Interviewer: The target is the Fe-S cluster assembly sulfur transfer protein SufU from Roseivirga: MNKALQSLYKEVILSRAKVPRYECKAPDLVPTVEAYNPLCGDKFYLYVSIEDGVFKELKFSGFGCSISKASTDVMCDALSHKTIQEGLLIIDTFLELIDDKSSVSPEQLTDSKELLAFAAARDFPERKTCANLGWEALRLHLQSL

The starting minibinder is: SFEELLEMFKELIEIDFDDEDKLVELFVDIEFAIAEQPPTPRVREIRRKVRRHQREYDEWRFQ

The two are predicted to dock like this:
Amino acid sequence: MNKALQSLYKEVILSRAKVPRYECKAPDLVPTVEAYNPLCGDKFYLYVSIEDGVFKELKFSGFGCSISKASTDVMCDALSHKTIQEGLLIIDTFLELIDDKSSVSPEQLTDSKELLAFAAARDFPERKTCANLGWEALRLHLQSL
Amino acid sequence: SFEELLEMFKELIEIDFDDEDKLVELFVDIEFAIAEQPPTPRVREIRRKVRRHQREYDEWRFQ
Repeated sequence: MNKALQSLYKEVILSRAKVPRYECKAPDLVPTVEAYNPLCGDKFYLYVSIEDGVFKELKFSGFGCSISKASTDVMCDALSHKTIQEGLLIIDTFLELIDDKSSVSPEQLTDSKELLAFAAARDFPERKTCANLGWEALRLHLQSL
Repeated sequence: SFEELLEMFKELIEIDFDDEDKLVELFVDIEFAIAEQPPTPRVREIRRKVRRHQREYDEWRFQ
């Protein structure tokens, strides 16, 4: 277990939980994607605007633990202004970072410290499920386009 | 330990919602502590209560 990675993980989660940049109320918006975890009851709605194959705006609302909220906020930030193809690559990178079956070192997968931090969740099934929730739901949506 | 987890939850419910930095820090700490406990029925019950409190806080801050 990498102590530096665990410390970075907690730091990223705390930072995003205190100042969620992409979380919103759900006023008059119709959600693009629903992300639901029946095991823990976390539910997020994603509001995704794509124009000319580029993410123009991402927001989320709903209920979840601090890990799932922070992870979803990081997702919105990472995908903002990317193409769909770039976004799918970023999502696949994140899902591999957190996959305890991956043989690739997390540091070889990304230079982003905020993404890298989530590799600390690999050995904790409940943390992995919370962290993946929004990413997996968005991936499925993008693949259906 | 479960006793430490229970004390963390008792502290959590006494923090005013407008003391947001302190509250968010404890939410994060208690979620980490829950993940380190065996998933016994009593740990799952605290997890449900923490989630309910999180929902109440989220509803409060979006008013």

Designer: All structures and outcomes here come from computation, not measurement.

Interviewer: Binder Arg55, in helix 3, rests against target Phe63. What happens to affinity with R55K?

Designer: Predicted affinity holds steady. Lysine, also long and positive, keeps that contact. The starting design remains the current lead.

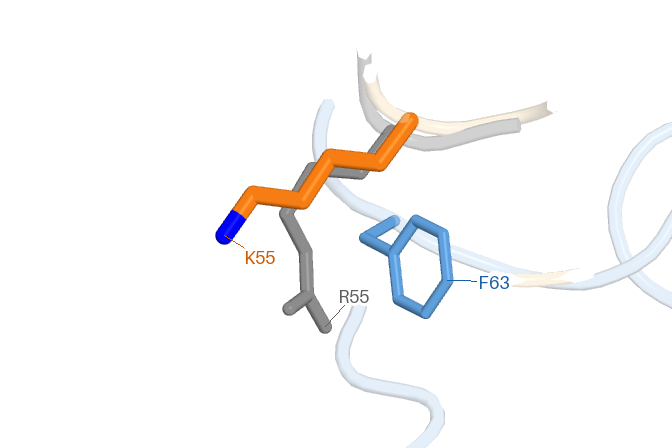
R55K beside target Phe63, with the old side chain gray, the new one orange and target residues blue. Throughout, dashed lines are the polar contacts of just the one model drawn; the description keeps to bonds found in a majority of the models.

Interviewer: Binder Ala35, in helix 2, grazes target Glu126 and Arg127, while binder Arg61, in helix 3, pairs with target Glu23 near Lys69. How does A35F/R55E/R61L affect binding?

Designer: Unfavourably: modelled binding suffers. The phenylalanine reaches target Ile67 and Arg127 and the glutamate keeps Phe63, but the leucine finds no lasting partner, and packing elsewhere thins. Losing the salt bridge may contribute, though no substitution is isolated.

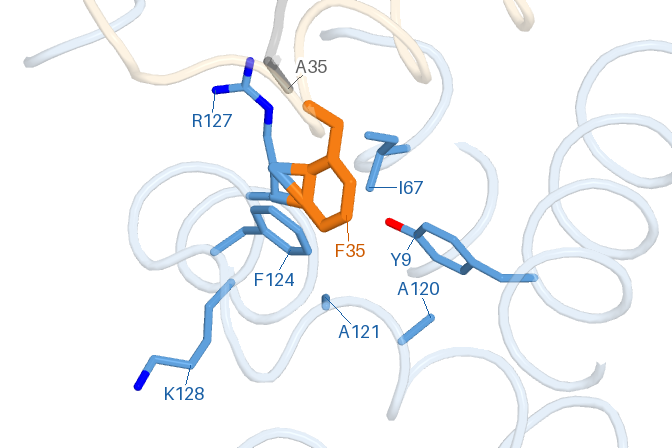
A35F among target residues including Ile67, Phe124 and Arg127.

Interviewer: Binder Val28, in helix 2, nestles against target Lys10, Ile13 and Leu14, and the binder's terminal Gln63 brushes target Lys25. Is V28M/R61Y/Q63N better, worse or a tie?

Designer: Far worse in the prediction, with no reliable placement of the binder. Methionine might crowd the target helix, and tyrosine lacks the charge to pair with target Glu23, but both explanations are conjecture.

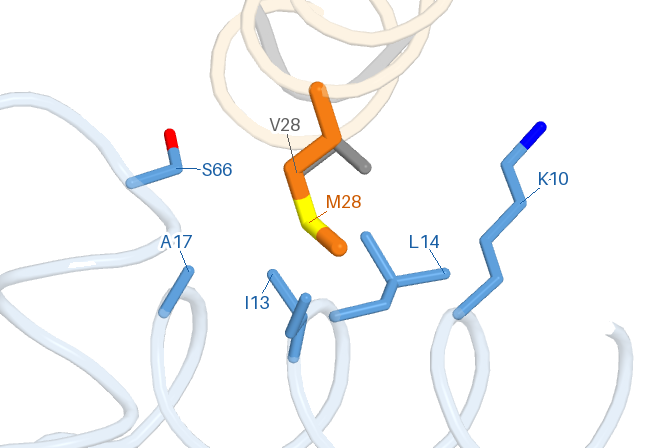
V28M overlaid on the current lead's pose, near target Lys10, Ile13 and Leu14.

Interviewer: In binder helix 2, Phe27 skims target Ser66, while Glu31 touches target Cys65 and hydrogen-bonds to Ser66's backbone and side chain. What does F27I/E31D do to affinity?

Designer: Computed affinity holds steady. Both replacements keep those contacts, and binder Arg47 switches from target Glu126 to Cys40 and Asp42. Ties are not carried forward.

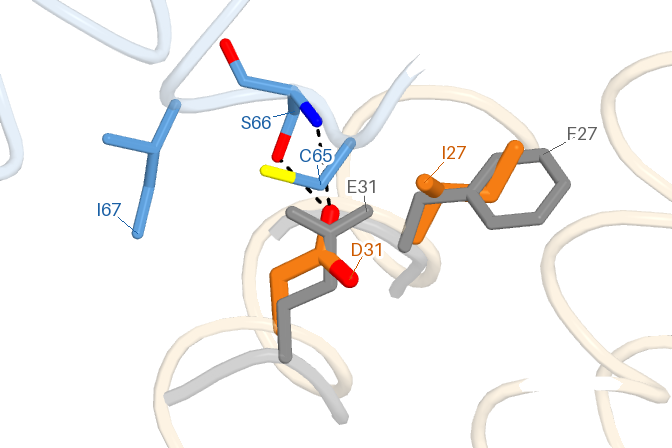
F27I/E31D beside target Cys65, Ser66 and Ile67.

Interviewer: Binder Glu25, in helix 2, touches target Leu14 and pairs with Lys18. Binder Arg51, in helix 3, hydrogen-bonds to target Cys40's backbone and pairs with Asp42. Characterise E25M/R51W.

Designer: Unfavourable: predicted binding suffers. Methionine hardly reaches target Leu14, while tryptophan meets Gly41 and hydrogen-bonds to Asp42. Both original salt bridges disappear. Binder Asp21 takes over the one to target Lys18, so the arginine may be the costlier loss.

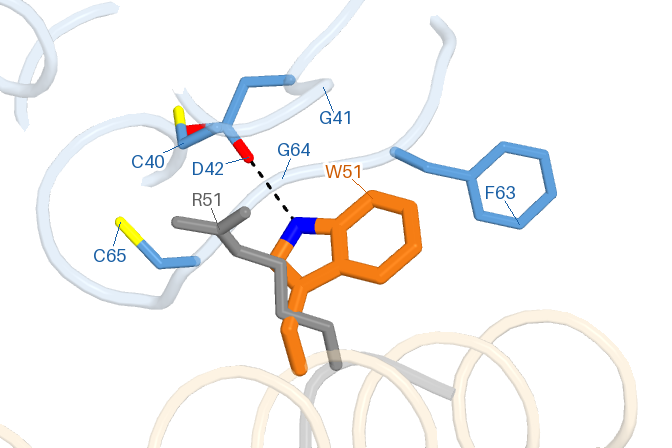
R51W near target Cys40, Gly41 and Asp42.

Interviewer: Binder Asp58, in helix 3, forms a salt bridge with target Lys69. How would you tag D58A?

Designer: A predicted tie. Alanine merely grazes target Phe63, so that bridge appears dispensable.

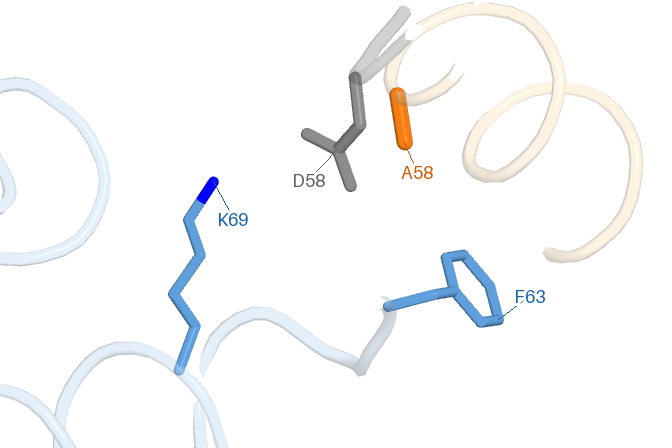
D58A with target Phe63 and Lys69.

Interviewer: What happens to affinity when R55G removes the side chain lying against target Phe63?

Designer: It is expected to hold steady. Glycine makes no stable contact, although a new hydrogen bond from binder Gln54 to target Ser66 may compensate.

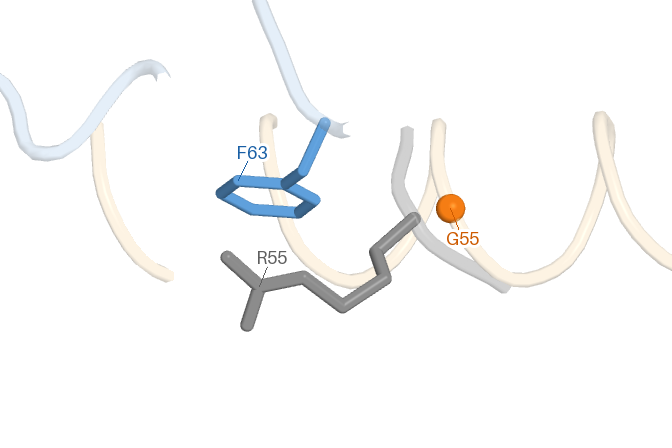
R55G beside target Phe63.

Interviewer: Characterise E31D alone, at the contact with target Cys65 and Ser66.

Designer: Neutral: modelled binding is essentially unaltered. The shorter carboxylate keeps both hydrogen bonds to target Ser66, suggesting either length serves.

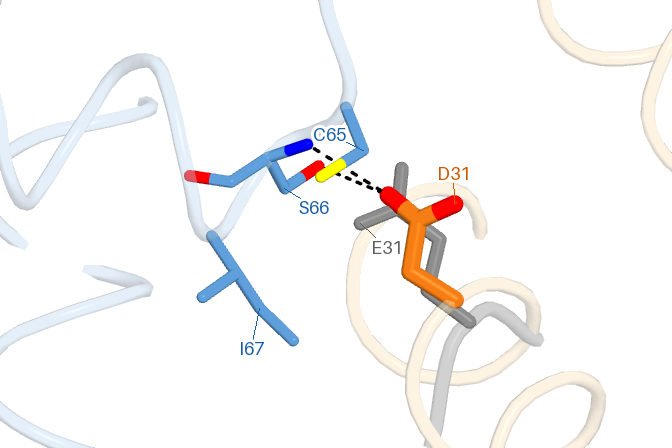
E31D beside target Cys65, Ser66 and Ile67.

Interviewer: Binder Asp29, in helix 2, pairs with target Lys10. Is D29E better, worse or a tie?

Designer: A computed tie. The salt bridge survives, probably because a flexible lysine accommodates either acid.

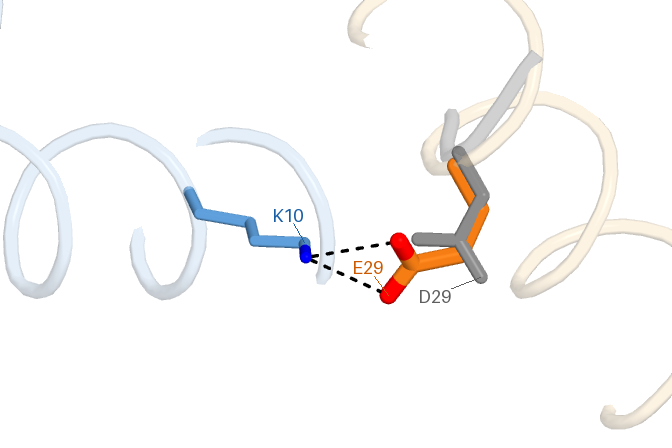
D29E with target Lys10.

Interviewer: Binder Phe32, in helix 2, contacts target Tyr9, Lys10, Ile13 and Arg127. Binder Phe62, in helix 3, lies along target Glu23, Cys24 and Lys25. Where does affinity go with F32S/R55Q/F62Y?

Designer: It stays level in the prediction. Serine hydrogen-bonds to target Arg127, glutamine keeps Phe63, and tyrosine touches Lys25 while hydrogen-bonding to Glu23 and Gly62's backbone. These polar contacts may offset the lost packing.

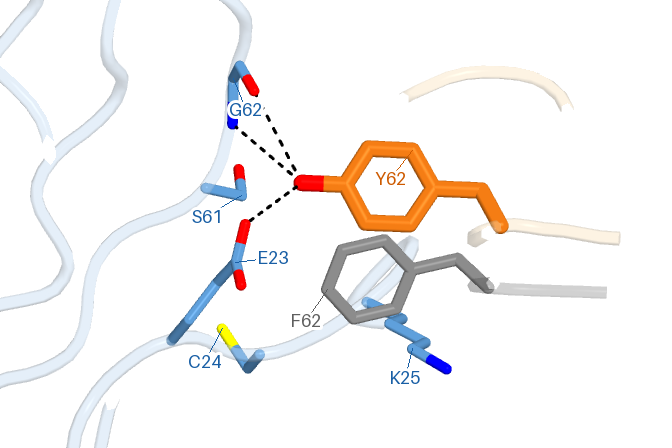
F62Y near target Glu23, Lys25 and Gly62.

Interviewer: Binder Val24, in helix 2, sits against target Ala17 and Lys18. Characterise V24L.

Designer: Favourable: predicted binding improves. Leucine touches the same residues, while salt bridges to target Lys18 and Glu126, from binder Glu25 and Arg47, are lost. The contacts don't explain the gain. This mutant becomes the current lead.

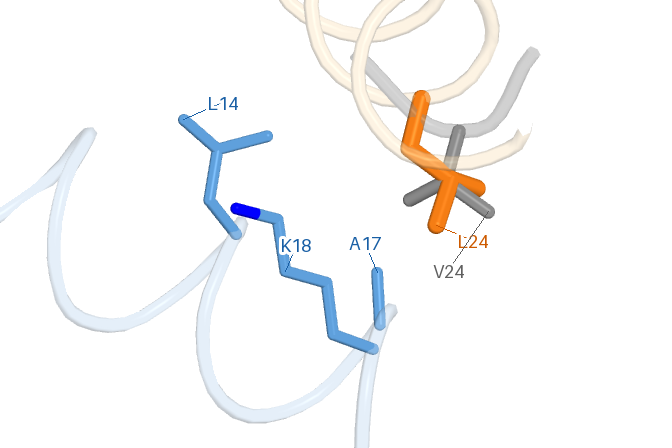
V24L beside target Leu14, Ala17 and Lys18.

Interviewer: Binder Arg42, in helix 3, has no regular target partner. How would you tag R42E?

Designer: A modelled tie. Glutamate has none either, so the reversed charge is probably too distant to matter.

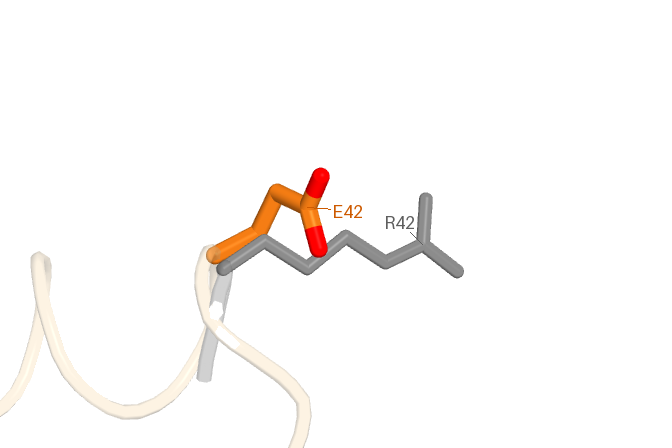
R42E, with no target residue close enough to draw.

Interviewer: Binder Asp21, in helix 2, now pairs with target Lys18. What happens to affinity with D21E?

Designer: Predicted affinity holds steady. Packing and salt bridge persist, as conserving the charge would suggest.

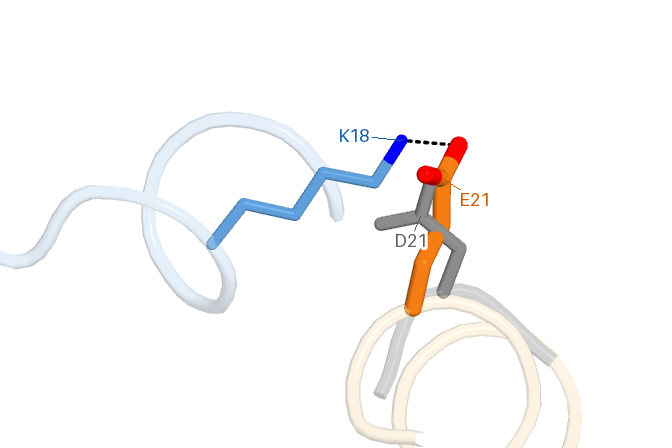
D21E with target Lys18.

Interviewer: Binder Ala35 now rests on target Arg127, and binder Gln54, in helix 3, on target Phe63. Characterise A35L/Q54M.

Designer: Favourable: computed binding improves. Both contacts remain, while leucine adds target Phe124 and methionine adds Cys65. Broader hydrophobic packing is the likely reason, though neither substitution can be credited alone. Both enter the current lead.

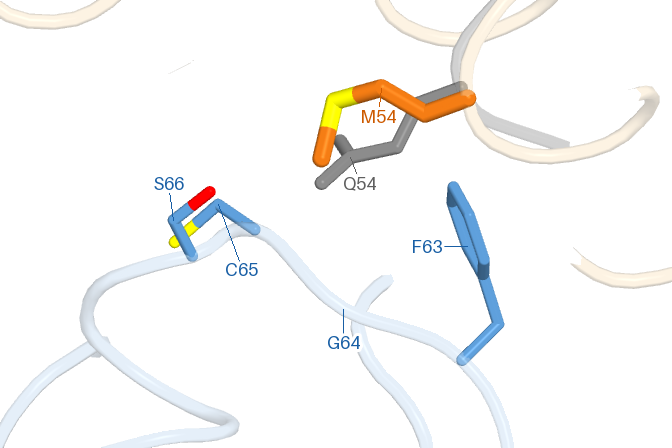
Q54M beside target Phe63, Gly64, Cys65 and Ser66.

Interviewer: Binder Leu24 still meets target Ala17 and Lys18. Is the reversal L24V better, worse or a tie?

Designer: A predicted tie. Valine keeps both contacts, and binder Glu25 regains its bridge to target Lys18. Leucine's earlier advantage may depend on the surrounding sequence, but it stays in the current lead.

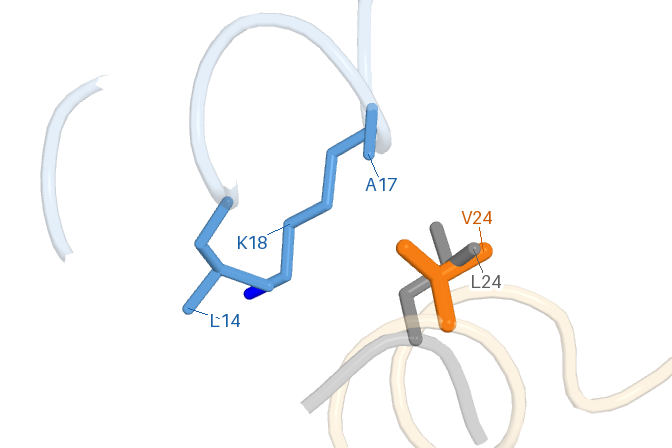
L24V beside target Leu14, Ala17 and Lys18.

Interviewer: Binder Gln63 currently makes no lasting target contact. What does Q63H do to affinity?

Designer: Modelled affinity falls. Histidine only brushes target Lys25, but binder Asp58 approaches the similarly charged target Glu23, and binder Met54 loses target Cys65. The harm may therefore be indirect.

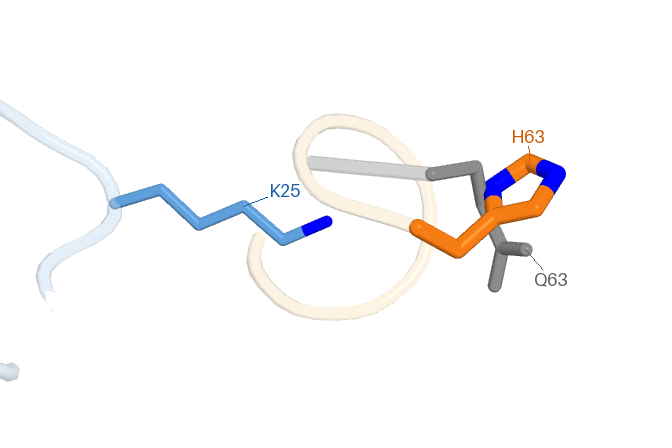
Q63H near target Lys25.

Interviewer: Binder Glu25 touches target Leu14, and binder Val28 touches target Ile13 and Leu14. Characterise E25M/V28S.

Designer: Very unfavourable: predicted binding suffers greatly. Methionine scarcely meets target Leu14, serine loses contact, and other binder residues lose packing against target Ile13, Phe63 and Ser66. A small polar serine probably covers this hydrophobic patch poorly, although methionine may share the blame.

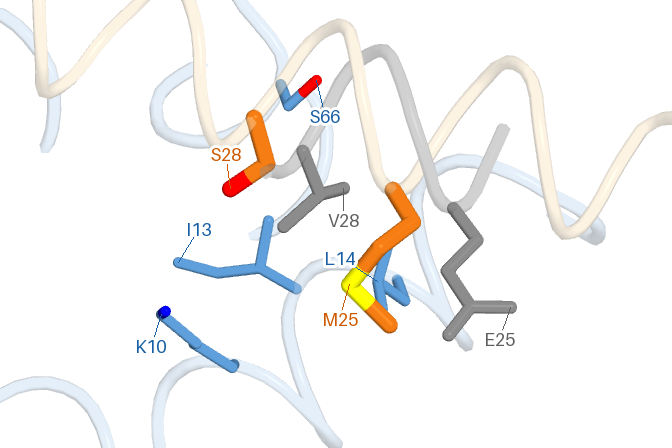
E25M/V28S near target Lys10, Ile13, Leu14 and Ser66.

Interviewer: How would you tag E25F, at that same contact with target Leu14?

Designer: A computed tie. The ring keeps that packing, suggesting binder position 25 needs no charge.

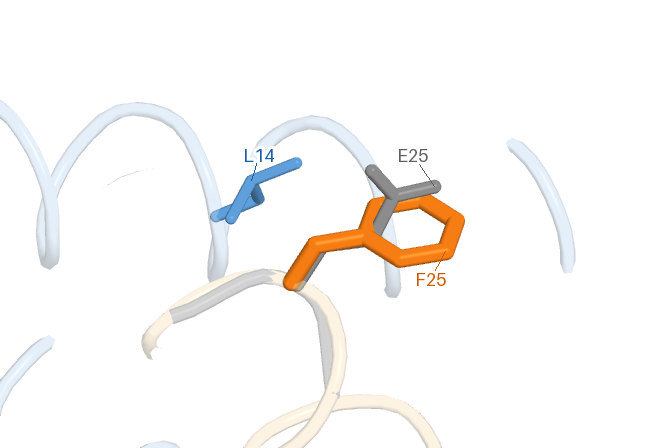
E25F beside target Leu14.

Interviewer: The binder's Leu6, in helix 1, and its loop residues Gln37 and Pro39 all lack stable target contacts. What happens to affinity with L6E/Q37M/P39M?

Designer: Predicted affinity rises, making this the current lead. Binder Met37 forms a backbone hydrogen bond with target Arg127, which Met39 also grazes. Binder Glu6 stays uninvolved, and binder Phe32 gains target Ile67. Replacing proline may let the loop settle closer, but the substitutions' effects cannot be separated.

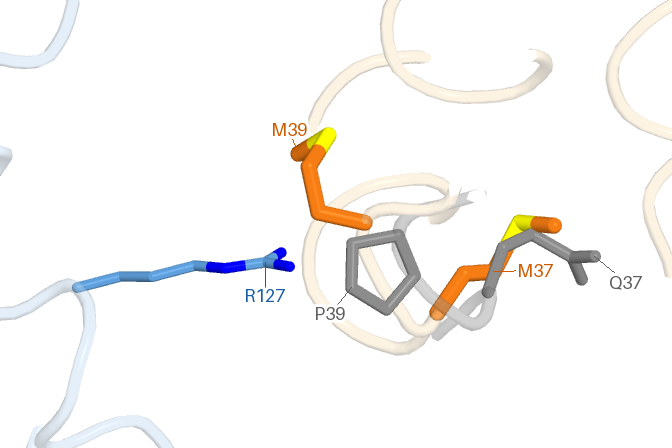
Q37M/P39M near target Arg127.

Interviewer: Which design is best overall?

Designer: The one carrying L6E/V24L/A35L/Q37M/P39M/Q54M. It has a confidently modelled interface and is predicted to bind far better than the starting design: SFEELEEMFKELIEIDFDDEDKLLELFVDIEFAILEMPMTPRVREIRRKVRRHMREYDEWRFQ

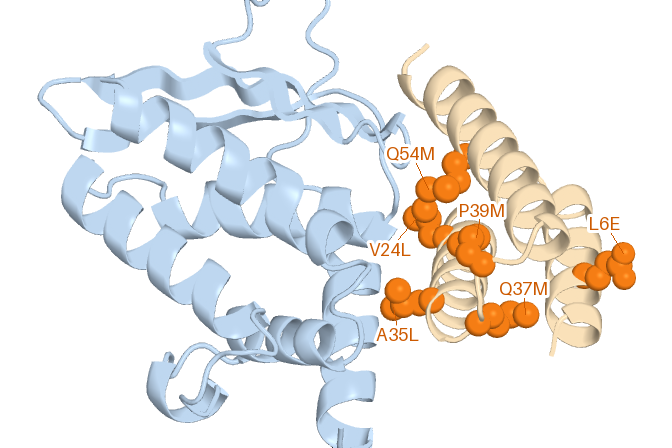
The final complex, with the target pale blue, the binder pale orange and side chains that differ from the start as orange spheres.

Interviewer: What does this target want from a binder?

Designer: The predictions favour hydrophobic packing from binder helices 2 and 3. That means valine at 28 against target Ile13 and Leu14, and leucine or valine at 24 against target Ala17 and Lys18. Leucine at 35 and methionine at 54 are favoured together, reaching target Phe124 and Cys65 respectively, as is a binder backbone that hydrogen-bonds to target Arg127.

Around these, the best model keeps an acid of either length at binder positions 21, 29 and 31, facing target Lys18, Lys10 and Ser66. It also keeps arginines at 51 and 61, facing target Asp42 and Glu23. Binder positions 42, 55 and 58 appear tolerant.

The predictions disfavour histidine at binder position 63. They also caution against replacing binder Val28, Arg51 or Arg61, or placing methionine at 25, although that evidence comes only from combined substitutions.